# Side-chain replacements in a nanobody against a Streptococcus suis RusA endonuclease

The surface this nanobody covers is made up of a helix, neighbouring strands and loops, and a stretch near the target's N-terminus. It belongs to a RusA family crossover junction endodeoxyribonuclease from Streptococcus suis.

Target sequence: MGVSRQFVYDGPYFDGAIKVDMTFYIPAPKSMSEPPKPRSKAKKVQQYDDFINERIYVDKKPDLDNLEKAVYDSISKAEVVWTDDNIIVEHTTRKVYSPRPRIEIEVEEVK

Starting nanobody: QVQLQESGGGLVQPGGSLRLSCAASGTDDMGYLMGWYRQAPGKERELVASILLDGITFYAESVEGRFTISRDNVKNTLYLQMNSLKPEDTAMYYCRDYNSDSWGQGTQVTVSS

In silico complex, binder last:
């Protein structure tokens, strides 16, 4: 987790209407991310299983719209993936807890 | 409340280097996504670089190859290494934590012969 790497994109470069699906994978607090112990109750075991499988939505900070705007600005300023974020005509975004923090972005042309 | 303190700005000749730092306090951990912005006189504040918790970085095309963003999650500090500085890099540089929507007060960078 200490190695920086520049965003790299090998896919199509979009200059027409697109839709974007984005998932933010957020680190969880220790109470959620620590594995259950032998004496843990069934509720903790289930919560940990849901966490490992990335099924738990983040209902706290960071604000989803701030994250989304930052990524759109970053991509647009880097001049990769798309010409300008004003061509995004449809978008879906979510944030979930994950043992592997990352961003996943799917982009497709609207025809 | 998250508080951000920038440092490392100054006056430098073209071709020179500076390293900016941004110390975060009032939180156990810096935000998942952190960024550097700059604002030159008479211009809008613009994104320079951003970095995710997992180390993925984005750079504005105008600074790509010259600037390097990094974060030290143990020290809660964000950095911007600025090399091959040009007069057009002259601006007030701001640190941003997107989680708390916090900004620092800025540090001035002036590139002049």
């Amino acid at each position: 987790m200490g190695v920086s790497r520049q965003f790299v994109y090998d896919g199509p470069y979009f200059d027409g209407a697109i839709k974007v699906d984005m998932t933010f994978y957020i680190p969880a607090p220790k109470s959620m991310s620590e594995p259950p112990k032998p004496r843990s109750k069934a509720k903790k075991v289930q919560q940990y299983d849901d966490f490992i499988n990335e099924r738990i939505y983040v209902d706290k900070k960071p604000d989803l719209d701030n994250l989304e705007k930052a990524v759109y600005d970053s991509i647009s300023k880097a001049e990769v993936v798309w010409t300008d974020d004003n061509i995004i005509v449809e978008h879906t975004t979510r944030k979930v807890y994950s043992p592997r923090p990352r961003i996943e972005i799917e982009v497709e042309e609207v025809k | 409340q998250v508080q951000l303190q920038e440092s490392g700005g100054g006056l430098v000749q073209p071709g020179g280097s500076l390293r900016l730092s941004c110390a975060a306090s009032g939180t156990d951990d810096m935000g998942y996504l952190m960024g550097w912005y700059r604002q030159a006189p008479g211009k809008e504040r613009e994104l320079v670089a951003s970095i995710l918790l997992d180390g993925i970085t984005f750079y504005a095309e105008s600074v790509e190859g010259r600037f390097t963003i990094s974060r030290d999650n143990v020290k809660n500090t964000l950095y911007l290494q600025m090399n091959s500085l040009k007069p057009e890099d002259t601006a007030m540089y701001y640190c941003r934590d997107y989680n708390s929507d916090s900004w620092g007060q800025g540090t001035q960078v002036t590139v002049s012969s």

Numbering is sequential along each chain, not by an antibody scheme. All structures and binding effects are computed estimates, not measurements. Each trial makes a replacement in the reference, the best binder so far, beginning with the starting nanobody.

1. Would the Gly55Gln variant bind less well than the reference? No, it is predicted to bind about as well, and it is not kept. In CDR2, Gly55 makes a backbone hydrogen bond with target Arg5, whereas glutamine bonds to the backbone of target Pro101. The pose shifts: binder Tyr32, Leu33 and Leu52 gain packing, while Tyr32 loses its hydrogen bonds and Glu46 its salt bridge to target Lys77. Gains and losses may cancel.

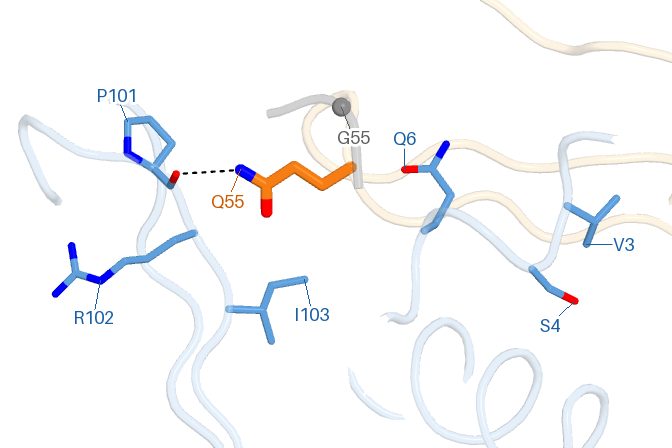
Gly55Gln, with the old side chain gray, the new one orange, and target residues including Ser4 and Pro101 blue. The close-ups each come from a single predicted structure, whose polar contacts are dashed; some don't hold up in repeat predictions, and the text doesn't count them.

2. Is the Met30Ile variant a tighter or a looser binder than the reference? Tighter, by prediction, and it becomes the reference. Neither side chain at this CDR1 position keeps a steady contact with the target. Binder Phe58 gains packing against target Ile75, so the effect may be indirect, but the contacts do not establish a cause.

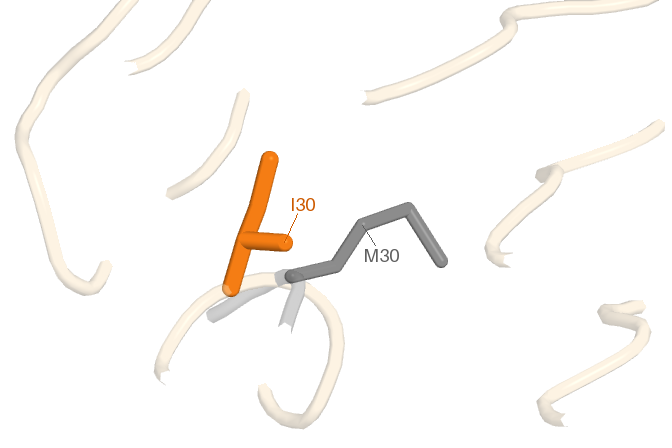
Met30Ile, with no target residue near enough to draw.

3. Is the Phe58Glu variant a stronger binder? No, it is modelled as far weaker. Phe58, in CDR2, lies against target Phe7, Ser74 and Ile75, bridging the N-terminal stretch and the helix. The glutamate variant cannot be placed reliably, probably because a charge is costly to bury in this largely nonpolar patch.

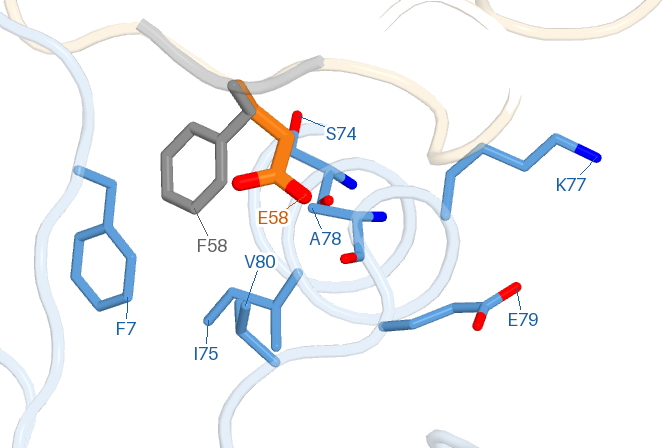
Phe58Glu laid onto the earlier pose, beside target Phe7, Ser74, Ile75 and Glu79.

4. Would Phe58Asn compromise the binder's hold on the target? Yes, severely, according to the prediction. No dependable binding arrangement emerges. Asparagine is neutral but small and polar, which suggests that losing the ring's packing against target Phe7 and the helix is damaging even without a charge.

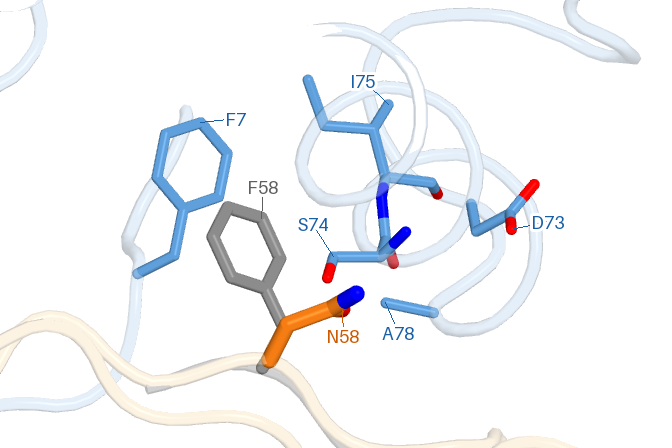
Phe58Asn laid onto the earlier pose, beside target Phe7, Ser74 and Ile75.

5. Is binding lower or higher after Thr57Asp? Predicted binding is much lower. Thr57 pairs the CDR2 backbone with that of target Arg5 and Phe7, and its hydroxyl bonds to the backbone of Arg5 and Gln6. With aspartate the binder's position is uncertain. A carboxylate cannot donate hydrogen bonds as a hydroxyl does, which may unsettle the pairing.

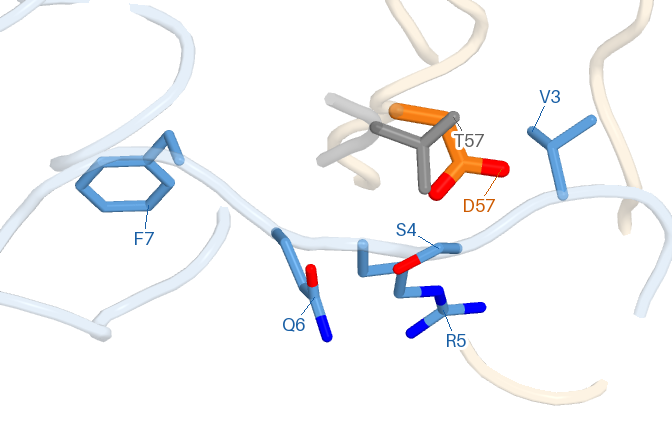
Thr57Asp beside target Arg5, Gln6 and Phe7.

6. Which way does affinity move with Phe58Met? Computed affinity moves downward. Methionine still touches target Phe7, Ser74 and Ile75 and also reaches Ala78, but the side chain of binder Thr57 loses its hydrogen bonds to the target backbone. A flexible nonpolar chain seems to fill the site without supporting its neighbour as the ring does.

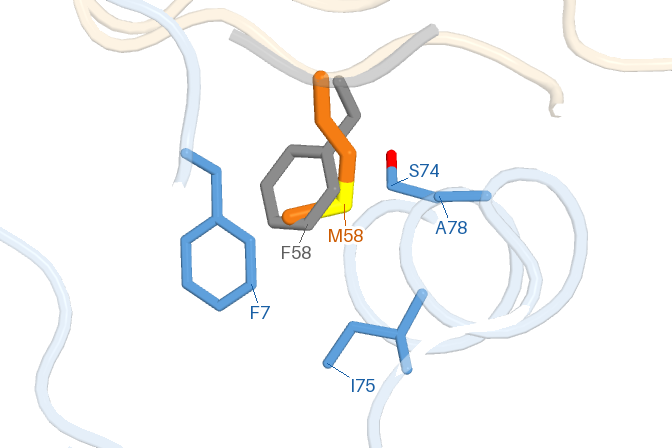
Phe58Met among target Phe7, Ser74, Ile75 and Ala78.

7. Would the Tyr98Lys variant bind less well than the reference? Yes, it is expected to bind far less well. Tyr98, in CDR3, rests on Ala70 of the target helix, and the lysine variant yields no trustworthy complex. Alanine's methyl group is plausibly better covered by a ring than by a flexible, charged chain.

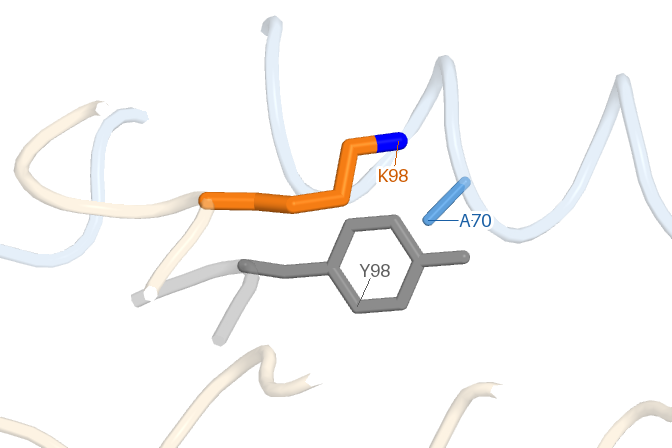
Tyr98Lys next to target Ala70.

8. Is the Leu52Tyr variant tighter or looser than the reference? Neither; predicted affinity is about the same, so leucine stays. This CDR2 leucine contacts target Val71 and Ile103. Tyrosine retains only Ile103, and binder Ile56 loses touch with target Arg5. The site apparently accepts a larger, mostly nonpolar group without profiting from it.

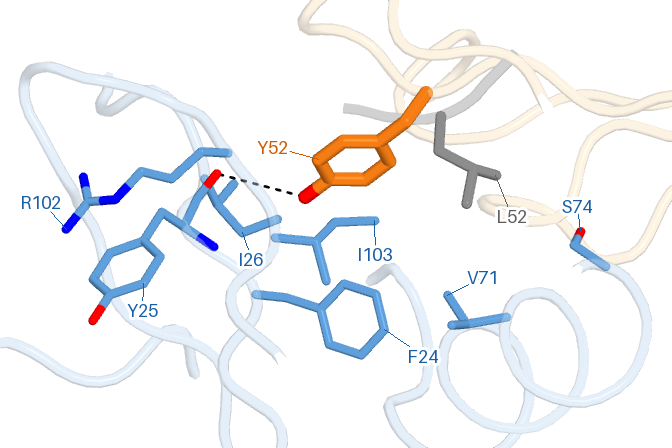
Leu52Tyr near target Phe24, Val71 and Ile103.

9. Is the Asp54Leu variant a stronger binder? No, it is predicted to be much weaker. Asp54, in CDR2, forms a salt bridge and a backbone hydrogen bond with target Arg5 and lies against Arg102. With leucine, no convincing placement is found. A negative charge between these arginines probably matters, and leucine cannot supply it.

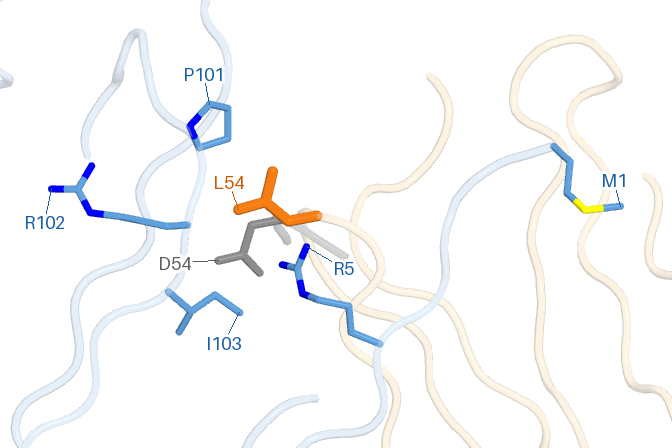
Asp54Leu near target Arg5, Pro101 and Arg102.

10. Would Gly55Ser compromise the hold on the target? Yes, the modelled hold weakens greatly. Glycine's backbone bonds to target Arg5, while the serine variant has no well-defined binding position. Serine may alter the CDR2 turn, but the contacts do not explain why it fares so much worse than the larger glutamine.

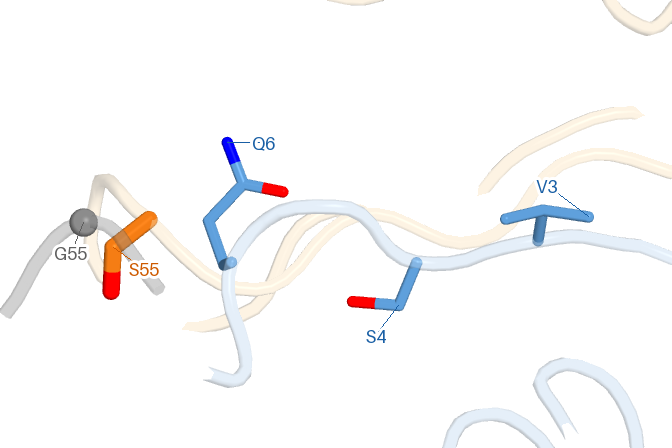
Gly55Ser beside target Val3, Ser4 and Gln6.

11. Is binding lower or higher after Ser50Gln? Lower, as computed. Ser50, in CDR2, hydrogen-bonds to target Ser74. Glutamine keeps that bond and adds packing on target Ala70 and a bond to its backbone, yet binder Phe58 loses target Ile75. The longer chain may crowd the helix, at a cost that outweighs its new contacts.

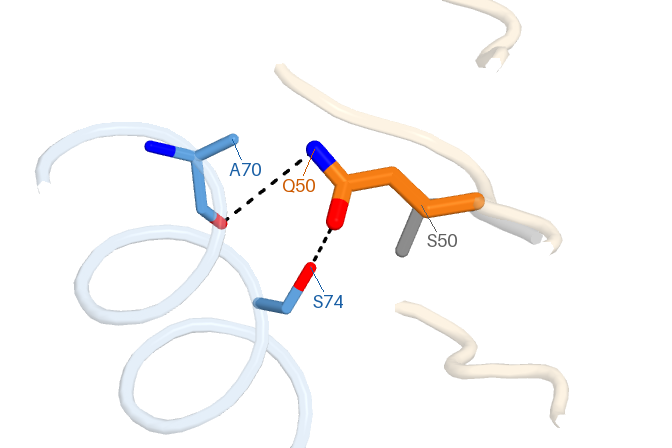
Ser50Gln facing target Ala70 and Ser74.

12. In which direction does Thr57Asn move affinity? Downward, in the prediction. Asparagine preserves the backbone pairing and the bond to target Gln6, but its side chain bonds to target Ser4 in place of the Arg5 backbone. Binder Asp54 also loses its backbone bond to Arg5, and Phe58 its contact with target Ile75. A neutral donor seems less disruptive than aspartate, though a poorer fit than threonine.

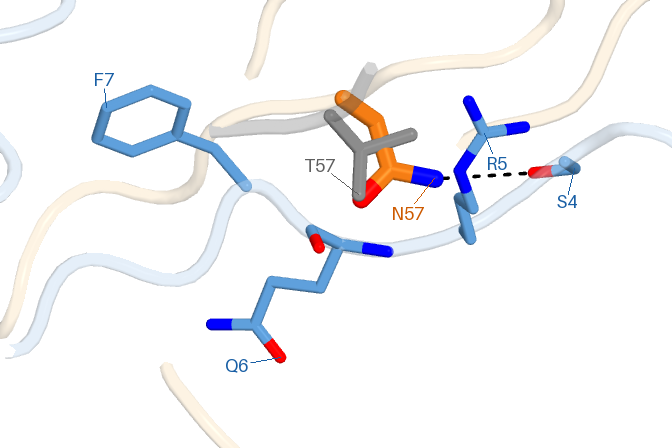
Thr57Asn alongside target Ser4, Arg5, Gln6 and Phe7.

13. Would the Gly55Pro variant bind less well than the reference? No, it is predicted to bind far better, and Pro55 joins Ile30 in the new reference. Proline keeps the backbone bond with target Arg5 and adds packing against Ser4. Binder Leu52 gains target Ala70, although Asp54's backbone bond and Ile56's contact with target Arg5 disappear, as does Phe58's with target Ile75. Unlike glutamine or serine, proline restricts the backbone tightly, perhaps fixing the turn in a shape that suits the target.

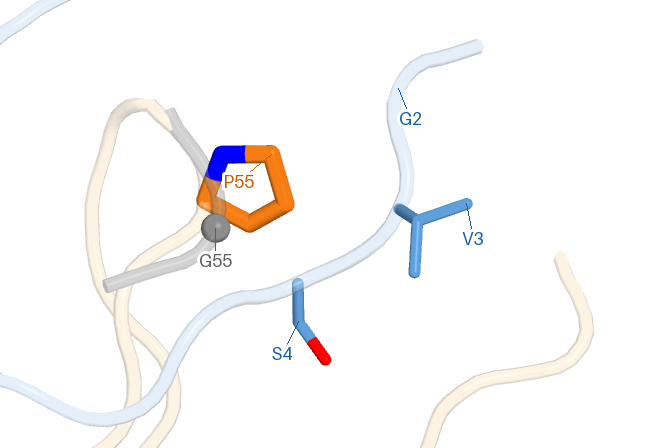
Gly55Pro beside target Gly2, Val3 and Ser4.

14. Is the Ile56Thr variant tighter or looser than this reference? Neither; modelled affinity roughly matches, and isoleucine stays. Either residue at this CDR2 position leans on target Phe7, and no other contact changes. Their shared branching next to the backbone may be enough for this contact.

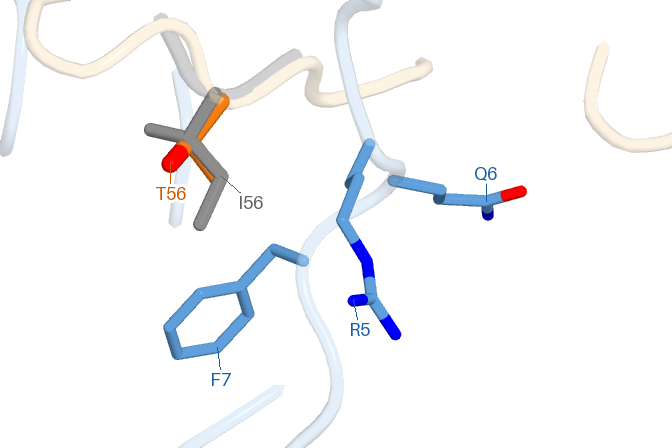
Ile56Thr near target Arg5, Gln6 and Phe7.

15. With Pro55 present, does Phe58Asn make a stronger binder? No, the prediction is again far weaker. Asparagine still touches target Ser74 and bonds to the backbone of Ala70 and Ser74, but gives up Phe7. The binder shifts, gaining CDR1 contacts with target Pro62 and Leu67 while losing framework contacts with Asp73 and Lys77. The new bonds apparently cannot make up for the ring.

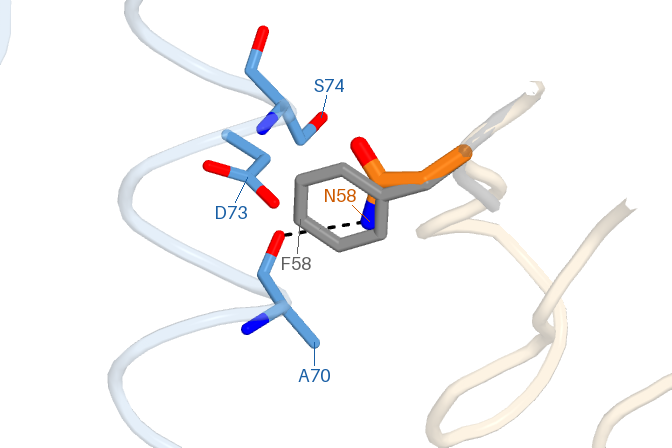
Phe58Asn, with the old binder laid onto the new pose, near target Ala70, Asp73 and Ser74.

16. Would Phe58Tyr compromise the binder's hold? Yes, a large loss is expected. Phenylalanine sits against target Phe7 and Ser74, whereas the tyrosine variant cannot be positioned with confidence. Only a hydroxyl is added, so the site probably lacks room or a polar partner at the ring's tip.

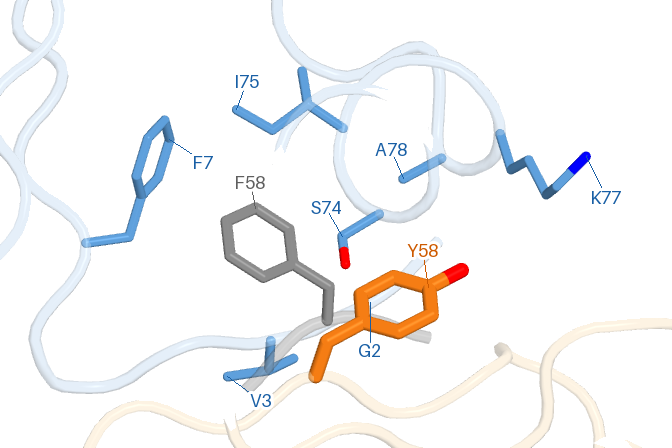
Phe58Tyr among target Phe7, Ser74, Ile75 and Ala78.

17. Is binding lower or higher after Leu52Arg? Computed binding is much lower. Leu52 now nestles against target Ala70, Val71 and Ile103, and arginine leaves the complex unresolved. Since tyrosine is tolerated in trial 8, charge in this nonpolar patch is a likelier cause than size alone.

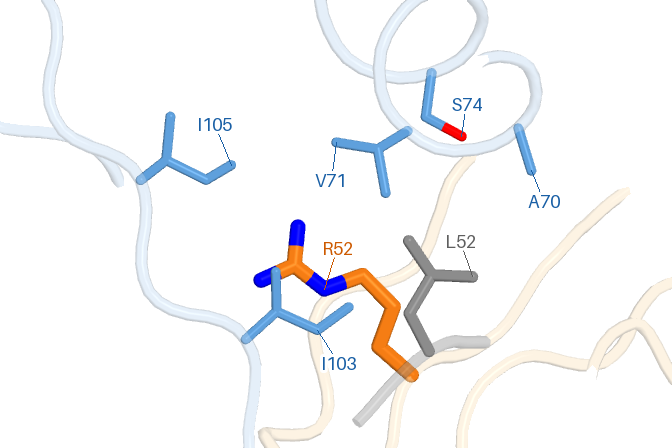
Leu52Arg near target Ala70, Val71 and Ile103.

The best design carries Met30Ile and Gly55Pro. It is predicted to bind far better than the starting nanobody, with moderate confidence in its modelled interface.

Final sequence: QVQLQESGGGLVQPGGSLRLSCAASGTDDIGYLMGWYRQAPGKERELVASILLDPITFYAESVEGRFTISRDNVKNTLYLQMNSLKPEDTAMYYCRDYNSDSWGQGTQVTVSS

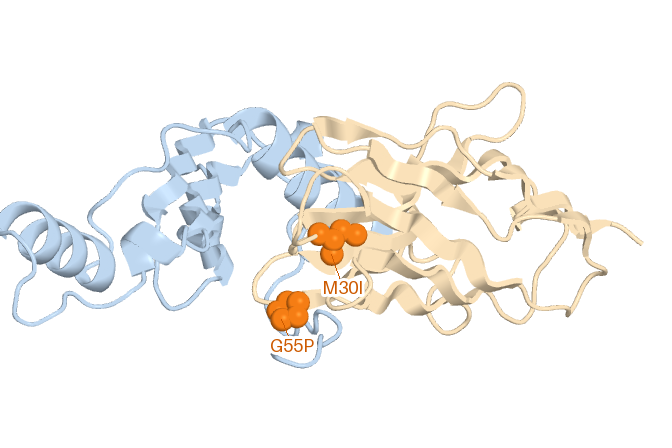
The final complex, with the target pale blue, the binder pale orange, and Ile30 and Pro55 as orange spheres.

What does this target want from a binder? The predictions favor an interface centred on CDR2. Along the target's N-terminal stretch, they prefer an acidic residue at binder position 54 for target Arg5, a rigid proline at 55, and threonine's hydroxyl at 57, while 56 accepts isoleucine or threonine. Toward the helix, they prefer a plain phenyl ring at 58, a small hydrogen-bonding residue at 50, an uncharged, mostly nonpolar one at 52, and tyrosine over lysine at 98 in CDR3. Isoleucine at 30 helps for reasons that remain unclear.

The predictions disfavor charge on the nonpolar patches or at 57, serine at 55, loss of the acid at 54, and even close substitutes for Phe58. Extra contacts from a replaced side chain, as with Gln50 or Met58, do not by themselves bring better predicted binding.